Ribosome-binding factor A from the Bacteroidota/Chlorobiota group posed a problem of mixed chemistry. Its site combined exposed hydrophobic side chains with acidic and basic ones, spread across helices and strands, so a binder had to cover the greasy patches without leaving nearby polar groups buried and unpaired. All structures and binding effects described here were predicted by computation, and none was measured.

Target sequence: MSIRTERVAALLKSDIGGILQMEYQHDAMLTVTTVRVSPDLMQAHVYLSIFSNQDNNTEIFEFIREKTPEIRKKLASRIRHQVRRIPEIHFHLDDTAEYVEKIDALFRKIHDENKDAGDRDQGSEDSGSEDKGSS

Starting minibinder, 76 residues: DEEDTYGGMTWEEFRARAKALAAELERVLESGRPPSPARYRRLERDTREIIFLFRPFARIFKRRHERWLRRLRRQQ

Here is the predicted structure of the unmutated complex.
């Protein structure tokens, strides 16, 4: 990626992130995780991570997609003197947070099952409580 | 945009690692057998690391948990 595309991507990440934080965060936290700009600077792909109270990230994401023209207008008024033309904005959902939540839940199940197995299997006598210490 | 590193990983590497860990945890549960002590300790360590590296969102995760608890209370 060229230095110009990287600088435009950083500008868009910062300004779109600010717009979303100030005007489009209702009951969810919206974070821009990555911006990729086409080599001709005409298209920007903006990846959003959404943390919602209701696990309705797809519905919130669709709302943001519907607001793309409004978000682009606000972006244009903030950066029109820093770029020659405001790129088309394409939002994409970043579902990494869902995987982190899933990992926590899955390991908790394994922990609970491992406790049952440990209680039955007293053969591993060594050791006082090999629990992880602290935080 | 390099400030998106997570313990020396890019965001893409972090995401791939989270997906791989989730898949391994699912396989352990599906096997019906408890993991060995060494495997359990590794899984515990990897789980804690993923959650820690995702820490900027930890406040929201806590808030979702608290709202879930309030919903249970309101629904009887």
């Amino acid at each position: 990626m060229s230095i110009r595309t990287e600088r435009v991507a950083a500008l868009l990440k910062s300004d779109i992130g600010g717009i979303l934080q100030m005007e489009y965060q209702h009951d969810a936290m919206l974070t821009v995780t990555t911006v990729r700009v086409s080599p001709d600077l005409m298209q920007a792909h903006v990846y959003l991570s959404i943390f919602s109270n209701q696990d309705n990230n797809t519905e919130i994401f669709e709302f943001i997609r519907e607001k793309t023209p409004e978000i682009r207008k606000k972006l244009a008024s903030r950066i029109r003197h820093q770029v020659r033309r405001i790129p088309e904005i394409h939002f994409h959902l970043d579902d990494t947070a869902e995987y982190v939540e899933k990992i926590d839940a899955l390991f908790r199940k394994i922990h609970d099952e491992n406790k049952d197995a440990g209680d039955r299997d007293q053969g591993s006598e060594d050791s006082g409580s090999e629990d992880k210490g602290s935080s | 945009d390099e400030e998106d590193t997570y313990g020396g990983m890019t965001w893409e590497e972090f995401r791939a690692r989270a997906k791989a860990l989730a898949a391994e945890l699912e396989r352990v549960l599906e096997s019906g057998r408890p993991p060995s002590p060494a495997r359990y300790r590794r899984l515990e360590r990897d789980t804690r690391e993923i959650i820690f590296l995702f820490r900027p969102f930890a406040r929201i995760f806590k808030r979702r948990h608290e709202r879930w608890l309030r919903r249970l209370r309101r629904q009887q």

The binder laid two helices against the target. Its L21, L25, L29 and Y40 met a helical stripe made of the target's I103, L106, F107 and I110, while its W11, F14 and F54 gathered around the target's T96 and V100. Each mutant was made from the incumbent, the best design up to that point, and compared with it. Mutations always refer to binder residues.

R64L, in the second helix, was predicted to be harmless and was not kept. The arginine had formed a salt bridge with the target's E101, whereas leucine lay against the target's M29 and F51 in a shifted pose. The new hydrophobic contact may have roughly repaid the lost charge pair.

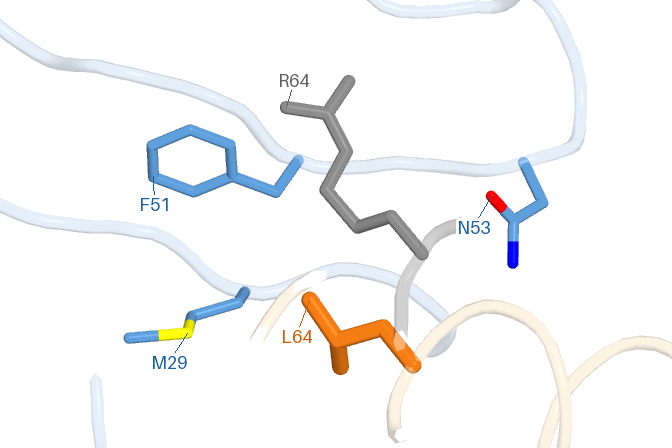
R64L (old side chain gray, new orange, target residues blue) with the target's M29, F51 and N53, the old binder overlaid on the new pose. These views use one predicted model apiece and draw its polar contacts as dashes; only those that persist from model to model count as bonds in the text.

R48Q, also in the second helix, ranked about level with the incumbent, which stayed. Neither side chain held a steady contact with the target, so removing this charge probably mattered little to the interface.

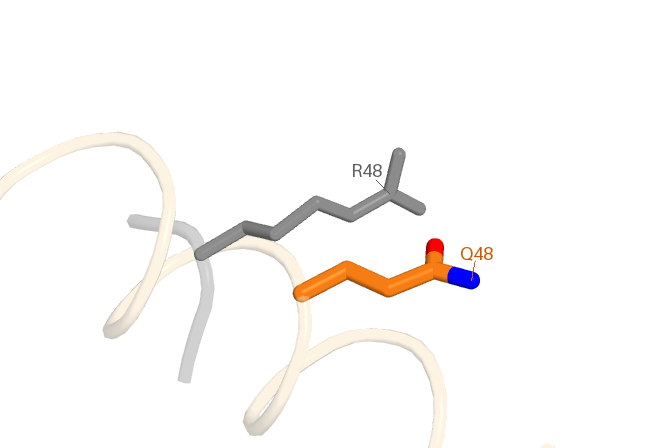
R48Q, with the old binder overlaid on the new pose and no target residue near enough to draw.

D1K left the design about as likely to bind, by the model, and was set aside. The N-terminal aspartate had only grazed the target's K13, and lysine found no lasting partner. There seemed to be little for the charge reversal to disrupt.

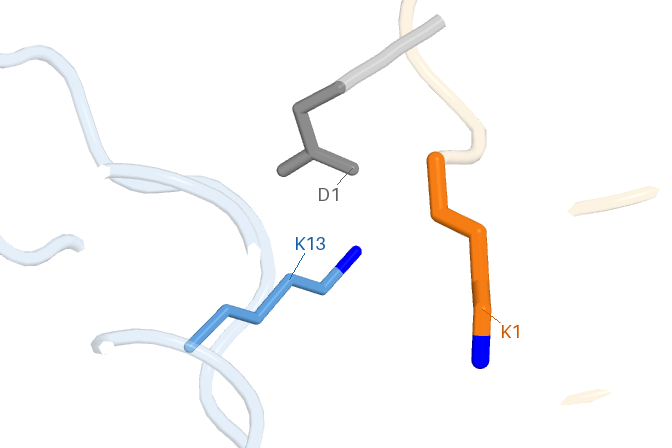
D1K with the target's K13.

The mutant combining D4E, W11L, E44L and F54V ranked lower and was dropped. E4 lost the salt bridge to the target's K13. L11 still touched the target's T33 but gave up D94 and T96, and V54 kept the target's V100 but not F51 or A97. L44 met the target's F107 as glutamate had. The pose moved, plausibly because two large rings had been removed, though no single mutation could be blamed.

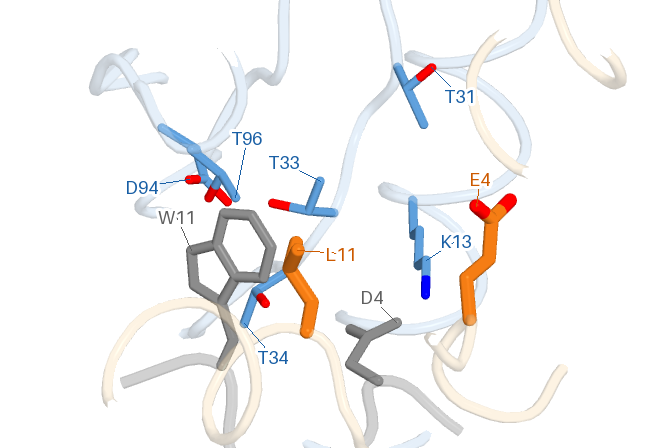
W11L and D4E with the target's K13, T31, T33, T34, D94 and T96.

R74G, near the C-terminus, was predicted to be helpful and gave a new incumbent. Neither residue contacted the target steadily, but the pose shifted. The binder's E12 reached the target's T34 and its A22 reached Y99, while its R15 left the target's D95 and came near the like-charged R36. Any benefit was presumably indirect, and these contacts did not clearly explain it.

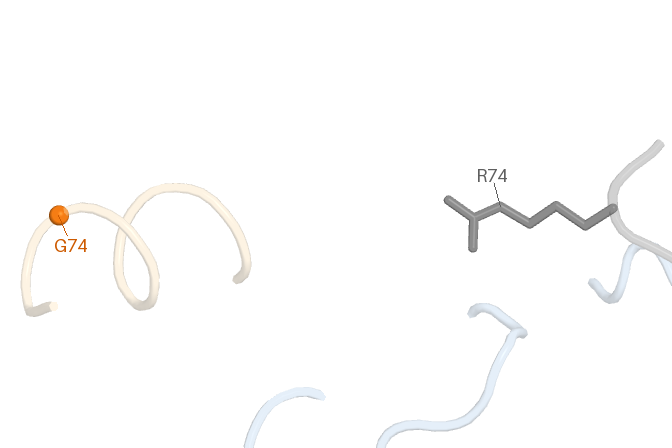
R74G, with the old binder overlaid on the new pose and no target residue within drawing range.

Together, K19R, L29I, I50M and I51M made binding less likely, by the model, and were discarded. R19 kept the salt bridge to the target's D95 and added a hydrogen bond to Y99, and I29 retained leucine's partners. M50 lost the target's V100, which M51 picked up. As the pose shifted, the binder's E26 and F61 lost packing against the target's K102 and T33, respectively. Even conservative swaps apparently could unsettle the fit.

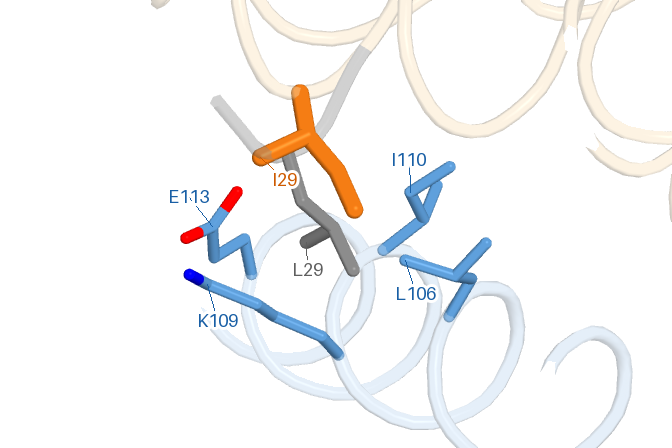
L29I with the target's L106, K109, I110 and E113.

K19Y, H65R, W68E and L72A ranked higher as a set, and all were carried forward. In the first helix, Y19 replaced the salt bridge to the target's D95 with a hydrogen bond and stayed against Y99. In the second, R65 kept histidine's contacts with the target's Q21 and M29 and added a hydrogen bond to T31. E68 rested on the target's G17, where tryptophan had covered G18, Q21 and M22. A72 still touched the target's M22, now joined by the binder's L69 and R73. Shedding bulk may have let this end of the helix settle closer, but the credit belonged to the group.

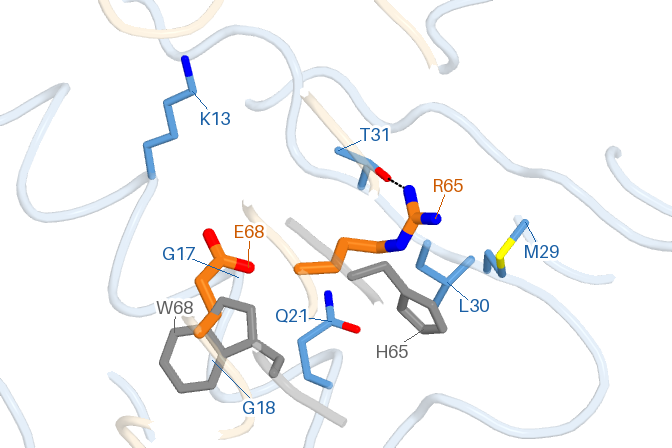
H65R and W68E with the target's K13, G17, G18, Q21, M29, L30 and T31.

F54N was predicted to be harmful and was rejected. The phenylalanine, in the second helix, had spanned the target's F51, A97 and V100, while asparagine reached only V100. A short polar amide was probably a poor filler for this nonpolar patch.

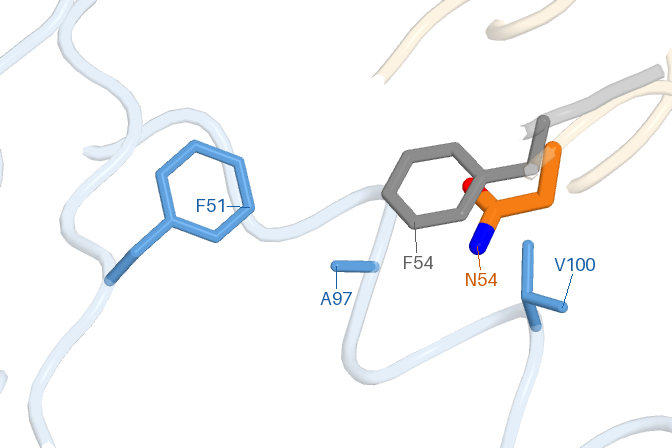
F54N with the target's F51, A97 and V100.

With E2D, P34L and P56Q, the design was more likely to bind, by the model, and became the incumbent. In the loop between the helices, P34 had only brushed the target's N114, whereas L34 packed against E113 and A117, extending coverage along the target helix. Positions 2 and 56 had no steady contact before or after. Leucine was therefore the likeliest contributor, although it was not tested alone.

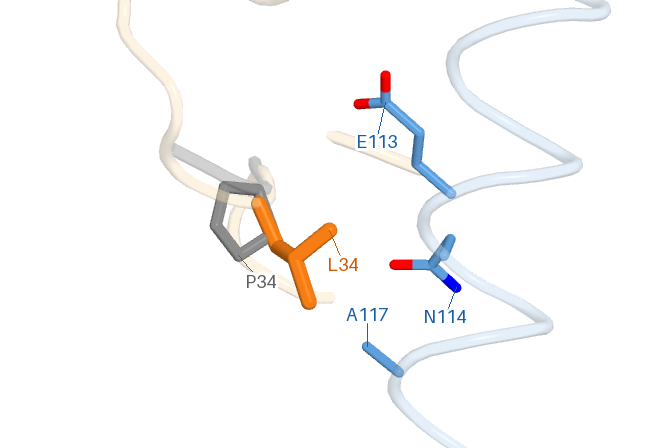
P34L with the target's E113, N114 and A117.

The mutant carrying F14Q, R15G and I51K ranked far lower and was not kept. Q14 lost the ring's packing on the target's T96 and V100. G15 gave up a salt bridge to the target's D94 and scarcely reached T96. K51 gained a salt bridge to the target's D104 but also sat near the positive R108. Stripping neighboring side chains from around T96 probably outweighed the new charge pair, though the effects were not separated.

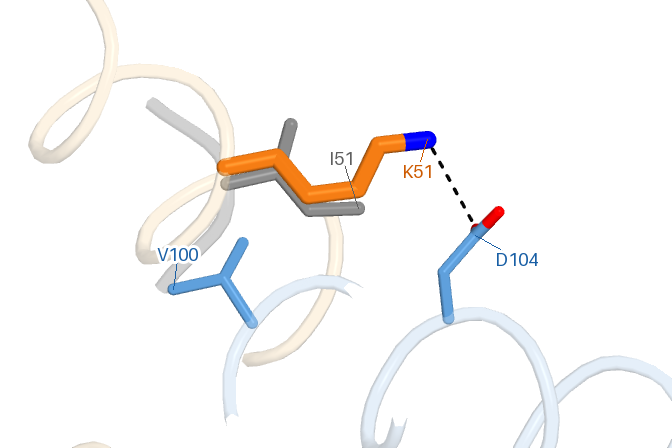
I51K with the target's V100 and D104.

Y19R lowered the predicted likelihood of binding, so tyrosine stayed. Arginine still lay against the target's Y99 and turned the hydrogen bond with D95 into a salt bridge. The contacts alone did not explain the drop. Perhaps a rigid ring suited Y99 better than a flexible chain, and an exposed salt bridge added little in competition with water.

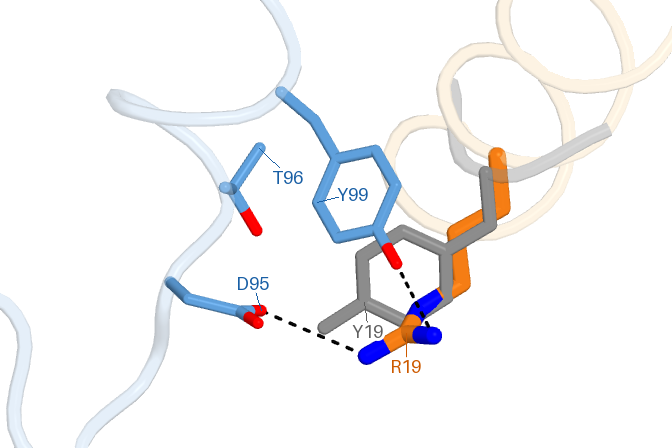
Y19R with the target's D95, T96 and Y99.

T47L, F61H and R73M were jointly predicted to be harmless and were not adopted. L47 met the target's I103 and F107, as threonine had. H61 kept the target's T31 but lost T33, and M73 sat more fully on M22. Small gains and losses along the second helix may have cancelled.

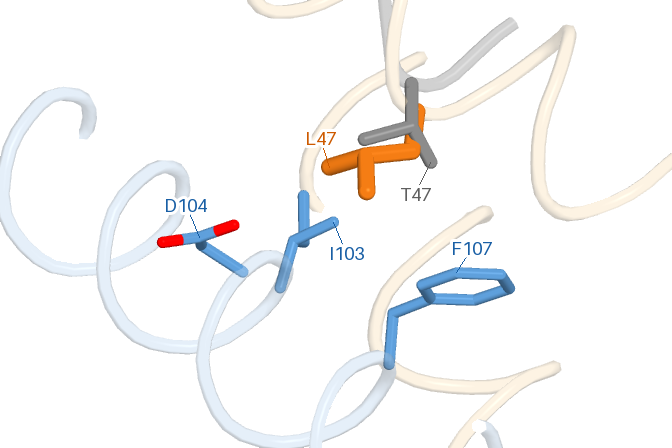
T47L with the target's I103, D104 and F107.

E12D, Y19G, L34Q and Y40V together ranked below the incumbent, which remained. D12 preserved the salt bridge to the target's R36 but lost T34. G19 made almost no contact, and Q34 left the target's E113 and A117. V40 kept only the target's F107, where tyrosine had also covered I110, H111 and N114 and hydrogen-bonded to H111. Any of these losses could have contributed.

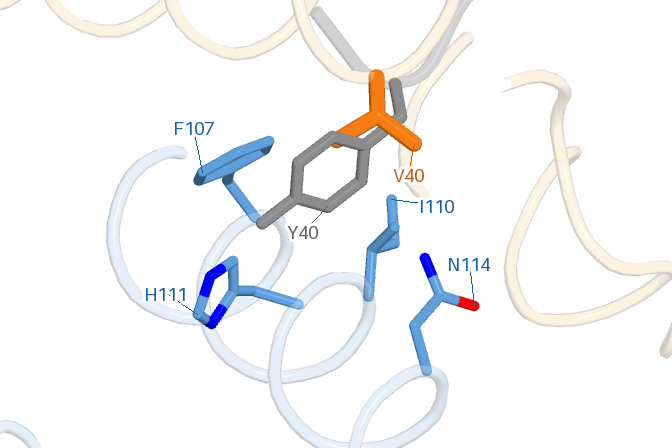
Y40V with the target's F107, I110, H111 and N114.

W11N made the design far less likely to bind, by the model, and was rejected. The tryptophan, in the first helix, had packed against the target's T33, D94 and T96 and hydrogen-bonded to D94. Asparagine touched only T33. The pose shifted, and the binder's D4, I50 and R64 lost their contacts with the target's K13, V100 and V32 backbone, respectively. The indole, a broad surface with a hydrogen-bond donor, appeared to anchor the whole arrangement. Leucine had earlier lost the same local contacts.

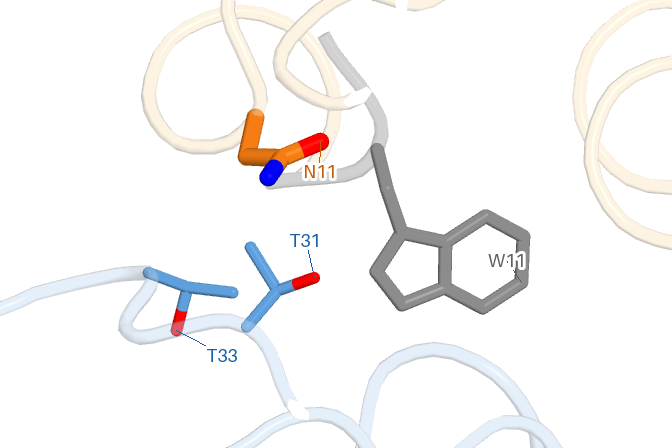
W11N with the target's T31 and T33, the old binder overlaid on the new pose.

The combination of V28Y, L34V, T47F and R65W was predicted to be harmful and was dropped. Y28 hardly reached the target's I110, on which valine had packed, and V34 exchanged the target's E113 for N114. F47 added the target's D104, but the binder's L43 and I51 lost F107 and D104, respectively. W65 gave up the hydrogen bond to the target's T31 while gaining Q25 and a backbone hydrogen bond with Q21. The added rings may have crowded their neighbors.

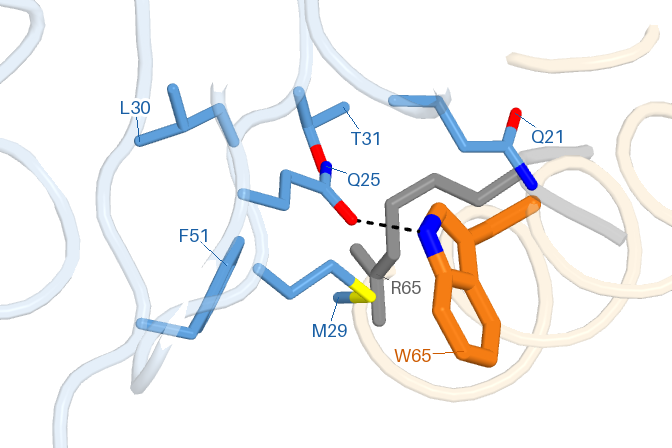
R65W with the target's Q21, Q25, M29, L30, T31 and F51.

E68A ranked lower, and glutamate was retained. Alanine no longer reached the target's G17, and the binder's R65 lost its hydrogen bond to T31. Glycine leaves a helix surface open, and glutamate may have been long enough to cover it without tryptophan's bulk.

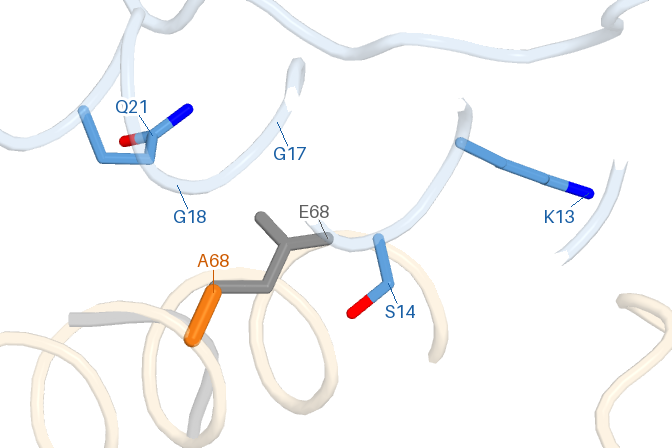
E68A with the target's K13, S14, G17, G18 and Q21.

F54L left the ranking essentially unchanged, and the incumbent stood. Leucine reached the target's F51, A97 and V100 just as phenylalanine had, which neither valine nor asparagine had managed. The patch seemed to need nonpolar reach more than aromaticity.

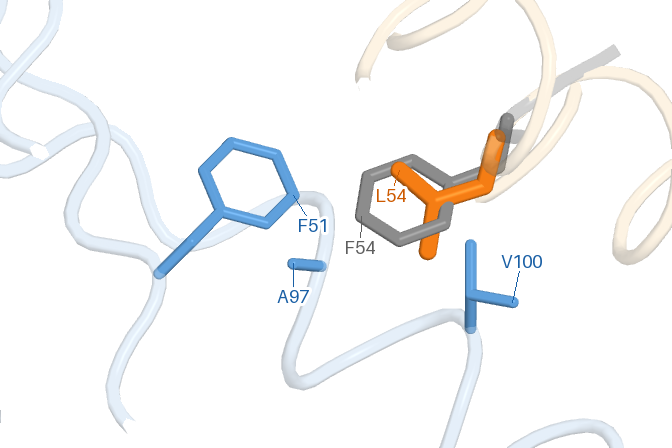
F54L with the target's F51, A97 and V100.

The best design overall carried E2D, K19Y, P34L, P56Q, H65R, W68E, L72A and R74G. It ranked far higher than the start, and its interface was predicted with confidence.

Final sequence: DDEDTYGGMTWEEFRARAYALAAELERVLESGRLPSPARYRRLERDTREIIFLFRQFARIFKRRRERELRRARGQQ

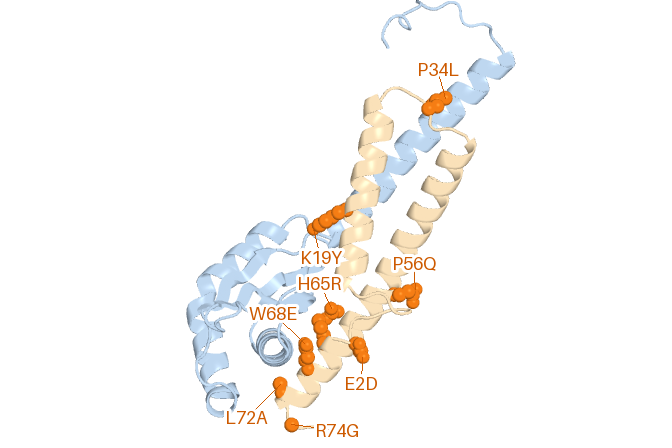
The final complex, with the target pale blue, the binder pale orange and the side chains that differ from the start as orange spheres.

The predictions favored a binder with tryptophan at position 11, covering the target's T33 and T96 and hydrogen-bonding to D94. They also favored a hydrophobe at least as long as leucine at 54, tyrosine over arginine at 19 beside the target's Y99, and glutamate over alanine at 68 against the target's G17. Evidence from combined mutations supported keeping F14 and R15 around the target's T96, L34 and Y40 along its C-terminal helix, and R65 near its T31. The binder's L21, L25 and L29 covered the hydrophobic stripe in both the starting and final designs, though none was tested alone. The changes to avoid, by the model, were shrinking the anchors or making them polar, adding several bulky rings at once, and counting on a new salt bridge to make up for lost packing.